Side-chain substitutions in a nanobody modelled against fruit bromelain

The target was fruit bromelain from Helianthus annuus.

Target sequence: MTKKPKAVSITGYRRVPKYELHALKWAIIHGPVTACIEATPEFHRHGQGIFRGQFREKFLNHVVLITGFGRTPDGESYFEIQNSFGTEWGDKGKTIIPQYVILDDGCCSIAAYAYYPTMYGIQAPFNQRIHRAVSYSPCLCRICRPDLHTGPRA

Starting nanobody, numbered sequentially along the chain: QVQLQESGGGLVQAGGSLRLSCAASGRTISTMEVGWFRQAPGKEREFVATIDSSGRSSYYTDSVKGRFTISRDNAKNTVYLQMNSLKPDDTAVYYCAALEVSPSLYTGGGYTVYWGQGTQVTVSS

Co-folded model of the target and the binder:
């Protein structure tokens, strides 16, 4: 009996355990991290400020980079993301999203499906590592994550 | 600023135990999350364990769960990694790192990482 390869092992990716925020922060420190989200109409229209929307778990259809994390002057912990909708989206193509979210049923946060590449030894330049993280993210692989590809594309 | 010094490494037979210490100086790390990492020859540095500032929440990579325990003593400004049931695959240089999160809005950094210099752990079969 042939076992189906796990998404992490065949793509050279590891999944950050769902909602393990400490593991996610250390992964971001190490290198590029991708996350699966739902690009809702609210997300598409997002401007300045913190994005507080939730993602319906069955409709994840978009990949963003998690590029950092921090805390606002008011003490709210956030993740910083880089999007791909151009520099007029958000704040020059980026936004921040709360780390701690009370989720509605059927929804998830950015911490639910985060992945990073397992690169070894002599490394490609940083921008090439970003390209590989996005291009080969399990979020884009229908074989590795068929449960993520049931909704409309962003 | 913050200087971290690991100690407690050495040579140990498989099945043995070691306790690593990560002592901080310059400033307290009591408000900082601390992690342990390891790097074997020819491999990328990999995450081992982390503990939050309160000492109440910890997380371990799968290969060390049940064998390693991270703890902290904020009065001594020190974090520990108790390593039991050591295996040859645990052989590596072990580093501690302290994570300081500062108030900022997403323009180039909400955190600083302070790295230690590393301590060698060698597990013989």
């Amino acid at each position: 009996m042939t076992k189906k390869p796990k998404a992490v092992s065949i793509t050279g990716y590891r999944r950050v355990p769902k909602y393990e925020l400490h593991a996610l922060k250390w992964a971001i420190i190490h290198g590029p991290v991708t996350a699966c989200i739902e690009a809702t109409p609210e997300f598409h229209r997002h401007g300045q400020g913190i994005f507080r929307g939730q993602f319906r778990e069955k409709f994840l259809n978009h990949v963003v980079l998690i590029t950092g994390f921090g805390r606002t002057p008011d003490g709210e912990s956030y993740f910083e993301i880089q999007n791909s909708f151009g520099t007029e989206w958000g704040d020059k193509g980026k936004t921040i999203i709360p780390q701690y979210v009370i989720l509605d049923d059927g929804c998830c946060s950015i911490a639910a499906y985060a992945y990073y590449p397992t690169m070894y030894g002599i490394q490609a330049p940083f921008n090439q590592r970003i390209h590989r993280a996005v291009s080969y993210s399990p979020c884009l692989c229908r074989i590795c994550r068929p449960d993520l590809h049931t909704g409309p594309r962003a | 600023q913050v200087q971290l010094q690991e100690s407690g490494g050495g040579l140990v037979q498989a099945g043995g135990s070691l306790r690593l210490s990560c002592a901080a100086s310059g400033r307290t790390i009591s408000t900082m999350e601390v992690g342990w990492f390891r790097q074997a020859p020819g491999k990328e540095r990999e995450f081992v364990a982390t503990i939050d500032s309160s000492g109440r929440s910890s997380y371990y990579t799968d290969s060390v769960k049940g064998r390693f325990t991270i703890s902290r003593d904020n009065a001594k400004n020190t974090v520990y990694l108790q390593m039991n049931s050591l295996k040859p695959d645990d052989t590596a240089v072990y580093y501690c790192a302290a994570l300081e999160v500062s108030p900022s809005l997403y323009t180039g950094g909400g955190y600083t990482v302070y790295w230690g210099q590393g301590t060698q752990v060698t597990v013989s079969s």

All structures and binding outcomes described here were computed rather than measured.

The first design carried L99->P + Y106->T in CDR3, and its predicted interaction with the target suffered greatly. L99 had packed against target W26, I29 and F69, whereas Y106 only grazed target Y78 and E80. The variant could not be placed reliably. Proline may have distorted the loop while removing a hydrophobic anchor, and the starting nanobody remained the template.

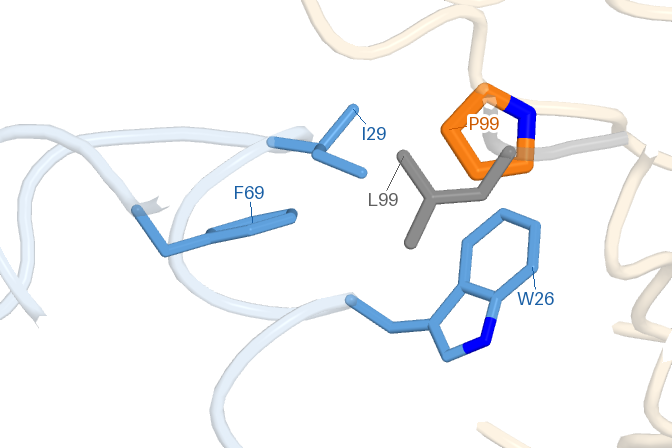
L99->P beside target W26, I29 and F69, with the old side chain gray, the new one orange and target residues blue. In every panel, a dashed line is a polar contact in that particular model; the description keeps to bonds found in a majority of the models.

S104->T + Y111->R, also in CDR3, was flagged for a predicted loss of affinity. T104 preserved the hydrogen bonds to target R71 and Y78. R111 still lay against target F69 and bonded to its backbone, but lost the tyrosine's contact with target I29. A charged side chain probably suited this nonpolar patch less well.

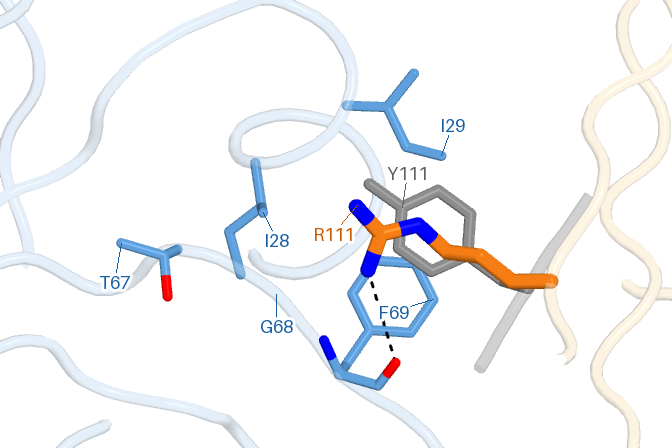
Y111->R near target I29, G68 and F69.

P103->Y + S104->L was predicted to destabilize the complex. Y103 packed against target R71, which proline had only brushed, but L104 lost the hydrogen bonds to target R71 and Y78, and binder L105 left target T72. The added packing apparently could not compensate for looser pairing with the target strand.

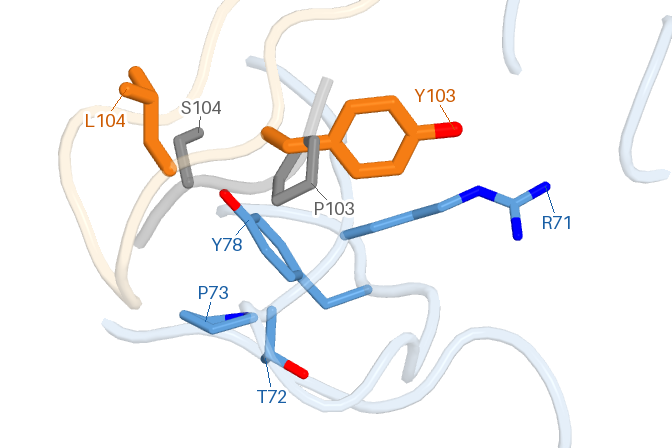
P103->Y + S104->L near target R71, T72, P73 and Y78.

With P103->E + S104->L, the modelled interaction suffered severely, and no dependable binding arrangement emerged. Since the previous design shared L104, glutamate appeared less acceptable than tyrosine at 103 in this setting, despite the nearby positive charge of target R71.

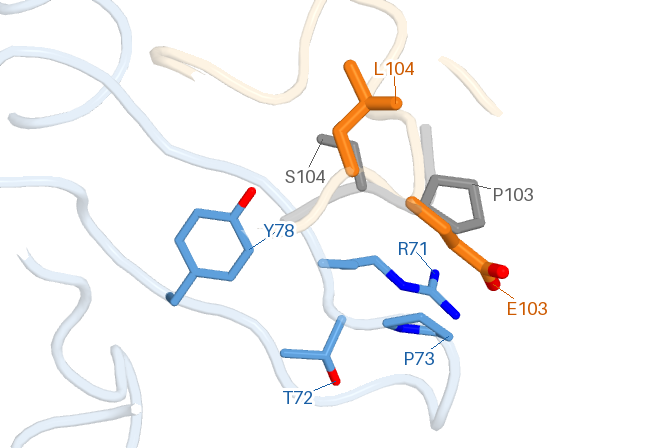
P103->E + S104->L near target R71, T72, P73 and Y78.

Y59->S + Y111->F was marked by a decline in predicted affinity. In CDR2, Y59 had covered target P17, E20 and A23, while serine scarcely reached target E20 and H22. F111 retained the packing on target I29 and F69, making the missing ring at 59 the likelier cause. Binder T50 and L105 also lost packing, although framework E44 gained a salt bridge to target R14.

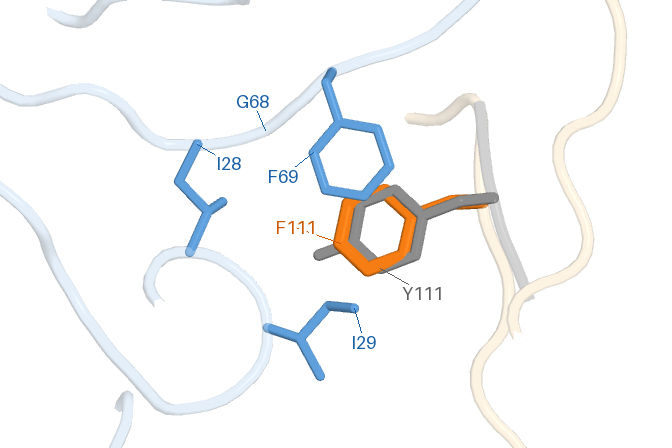
Y111->F near target I29 and F69.

V101->L + V113->I in CDR3 destabilized the modelled complex. I113 met target I29 as valine had. L101 kept contact with target F69 and R71 but lost G70 and the backbone hydrogen bond to R71, suggesting that the longer side chain held the loop away from the strand.

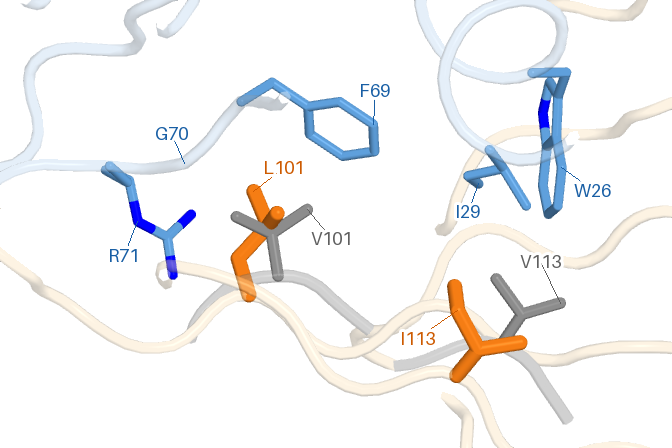
V101->L + V113->I near target I29, F69, G70 and R71.

For V101->P + Y106->D, the predicted interaction deteriorated sharply, leaving the nanobody's placement uncertain. Proline lacks an amide hydrogen and restricts the backbone, which may have disturbed the pairing of position 101 with target R71. Aspartate could also have been repelled by target E80.

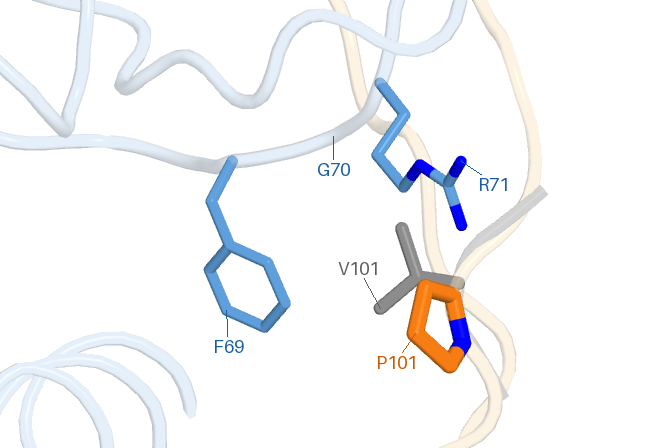
V101->P beside target F69, G70 and R71.

E33->L + L105->Y was flagged for a predicted gain in affinity. In CDR1, L33 gave up a salt bridge to target K25 and hydrogen bonds to target H22 and W26, but still packed against the latter two. In CDR3, Y105 kept the contacts with target T72 and P73 and added a backbone hydrogen bond to target Y78. Binder E44, D52 and P103 also gained packing. Leucine beside aromatic rings may have been cheaper to bury than a charge, though neither substitution was tested alone. This design became the template.

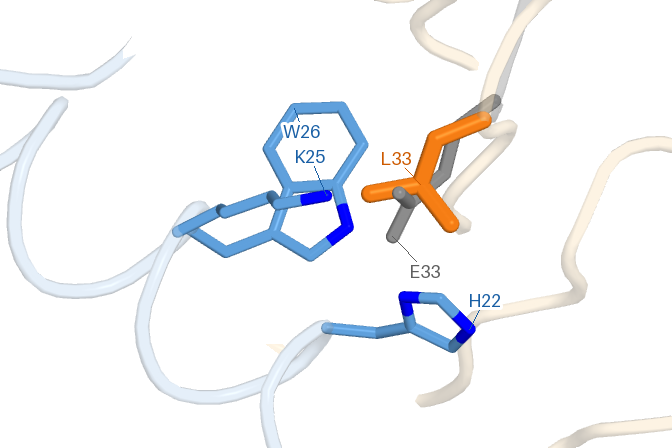
E33->L beside target H22, K25 and W26.

T28->S + S58->T, in CDR1 and CDR2 respectively, left the computed stability essentially unchanged. Neither position made a lasting contact before or after. Elsewhere, binder S104 gained a hydrogen bond to target Y78 and binder T107 lost packing on target G68. The template was retained.

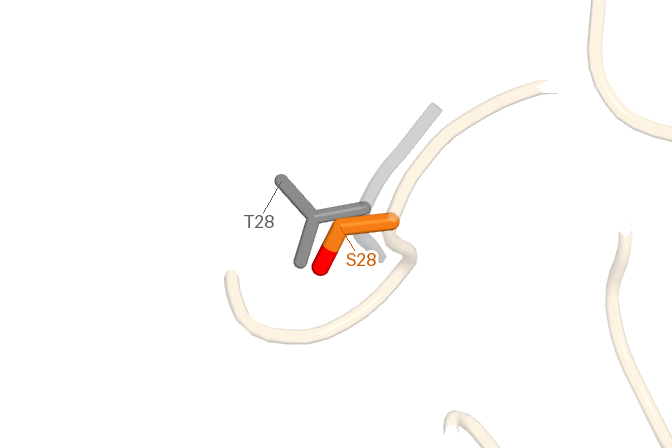
T28->S, with no target residue close enough to be drawn.

The predicted interaction of the T107->Q + V113->Y variant suffered heavily. In CDR3, T107 had packed on target G68 and E80 and hydrogen-bonded to E80, while V113 rested on target I29. No trustworthy pose was obtained, perhaps because larger side chains crowded sites fitted to small, branched ones.

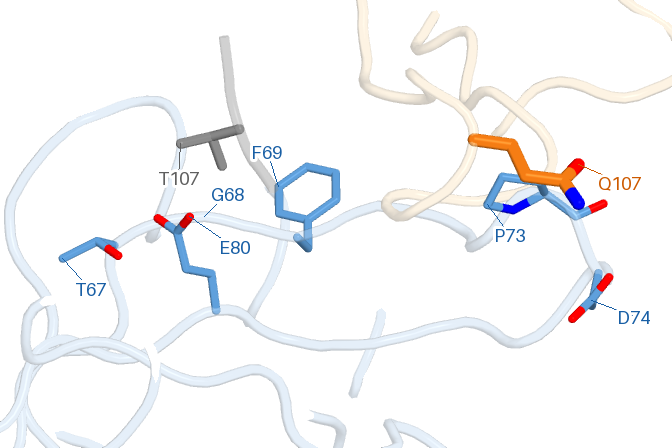
T107->Q near target G68, F69 and E80, with the variant laid onto the earlier pose.

S57->H + S102->Y was marked by a rise in predicted affinity. In CDR2, S57 had hardly reached target H22, whereas histidine packed against it and hydrogen-bonded to target E20. Y102 in CDR3 only skimmed target R71, as serine had, and framework K43 gained contact with target I122. The contacts pointed to histidine, a ring that can also donate a hydrogen bond, without isolating its contribution. Both substitutions entered the template.

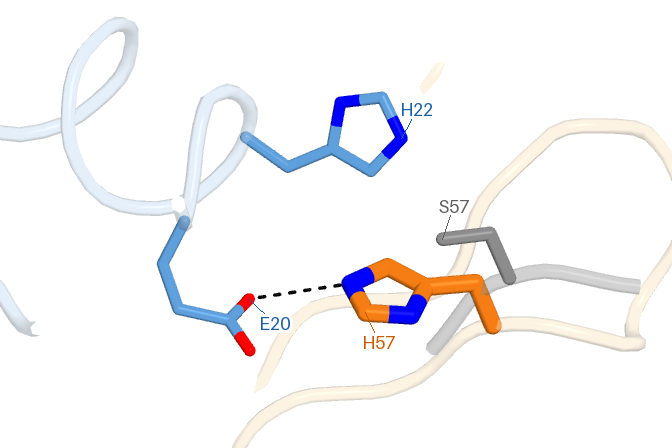
S57->H beside target E20 and H22.

A98->K + Y106->E in CDR3 was predicted to destabilize the complex greatly. A98 had lightly touched target W26, and Y106 by now packed on target I96. Neither replacement held a stable contact, the nanobody shifted, and framework E46 left target I122. Charges were plausibly ill suited to these nonpolar neighbours.

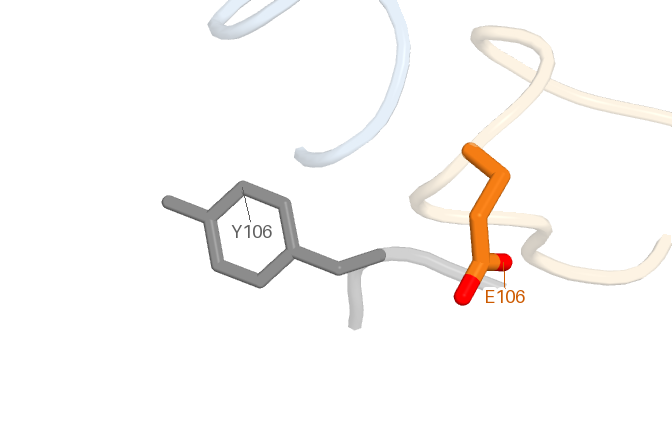
Y106->E with the old binder laid onto the new pose and no target residue close enough to be drawn.

With S104->Q + G108->S, the modelled interaction was largely unaffected. Q104 kept the backbone pairing with target R71 and bonded to target Y78 through the backbone, while S108 lost glycine's marginal contact with target E80. Position 104 thus seemed to tolerate a longer polar side chain, but the template stayed as it was.

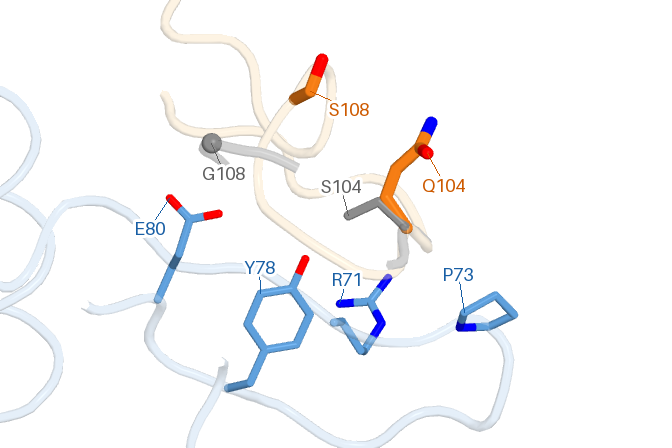
S104->Q + G108->S near target R71, P73, Y78 and E80.

Y59->L + L99->F was flagged for a large drop in predicted affinity, with no credible pose. Y59 had spanned target P17, E20 and A23, and L99 had fitted among target K25, W26, I29 and F69. Both replacements were hydrophobic, so shape probably mattered: leucine offered less surface at 59, and phenylalanine may have overfilled 99.

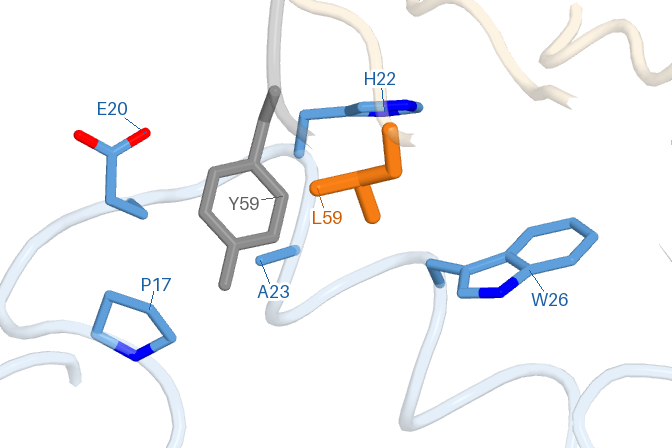
Y59->L near target P17, E20, H22 and A23.

A98->P + Y111->F strongly destabilized the predicted complex, whose geometry could not be settled. Phenylalanine at 111 had earlier preserved the contacts with target I29 and F69. Suspicion therefore fell on proline, which could have distorted the base of CDR3 near target W26.

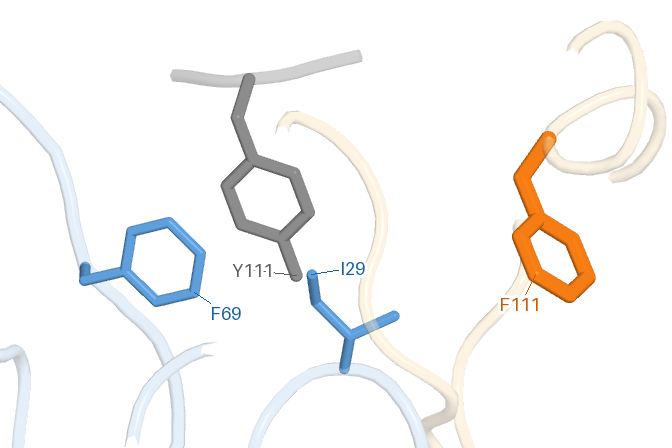
Y111->F near target I29 and F69, with the variant laid onto the earlier pose.

For D52->P + P103->L, the computed interaction suffered badly. P52 in CDR2 still packed on target H22, and L103 made firmer contact with target R71 and P73. Binder L33 and G108 also gained contacts, but V101 lost its backbone bond to target R71, and framework K43 and E46 left target I122. These changes only partly explained so large a decline, and moving prolines may have altered both loops.

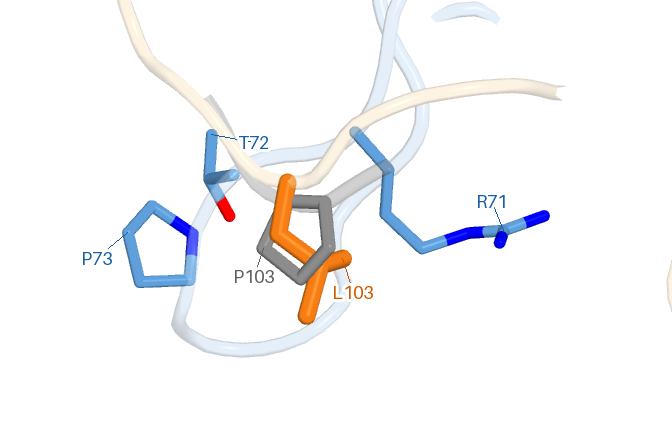
P103->L near target R71, T72 and P73.

The best design combined E33->L + S57->H + S102->Y + L105->Y. It was predicted to bind far better than the starting nanobody, with moderate confidence in its interface.

Final sequence: QVQLQESGGGLVQAGGSLRLSCAASGRTISTMLVGWFRQAPGKEREFVATIDSSGRHSYYTDSVKGRFTISRDNAKNTVYLQMNSLKPDDTAVYYCAALEVYPSYYTGGGYTVYWGQGTQVTVSS

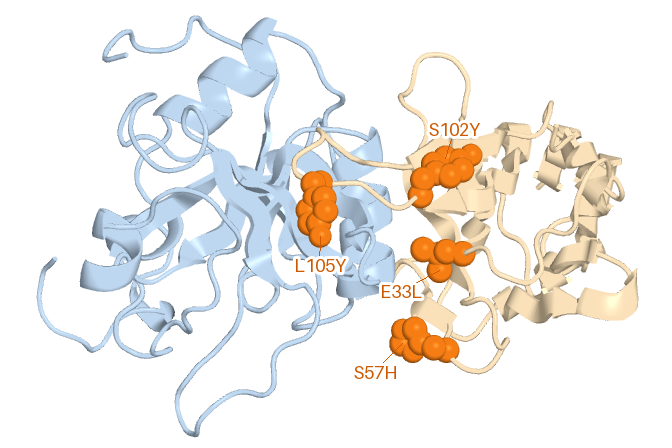
The final complex, with the target pale blue, the binder pale orange and side chains that differ from the start as orange spheres.

Overall, the predictions favored nonpolar cover for the target helix. Target W26 was surrounded by binder L33, F37, F47, T50, A97 and L99, while target I29 and F69 took binder L99 and Y111, with V113 also on I29. Near target E20 and H22, the preferred designs had a hydrogen-bonding ring at binder position 57 and tyrosine at 59. Along the target strand and adjoining loop from F69 to P73, they had compact valine at 101, proline at 103, a polar residue at 104 that preserved backbone pairing with target R71, and tyrosine at 105, with binder Y106 resting on target I96.

Because substitutions came in pairs, individual preferences remained inferences. The predictions argued against new prolines at binder positions 52, 98, 99 and 101, charges at 98, 103, 106 and 111, leucine at 104, smaller residues at 59, and added bulk at 99, 101, 107 and 113.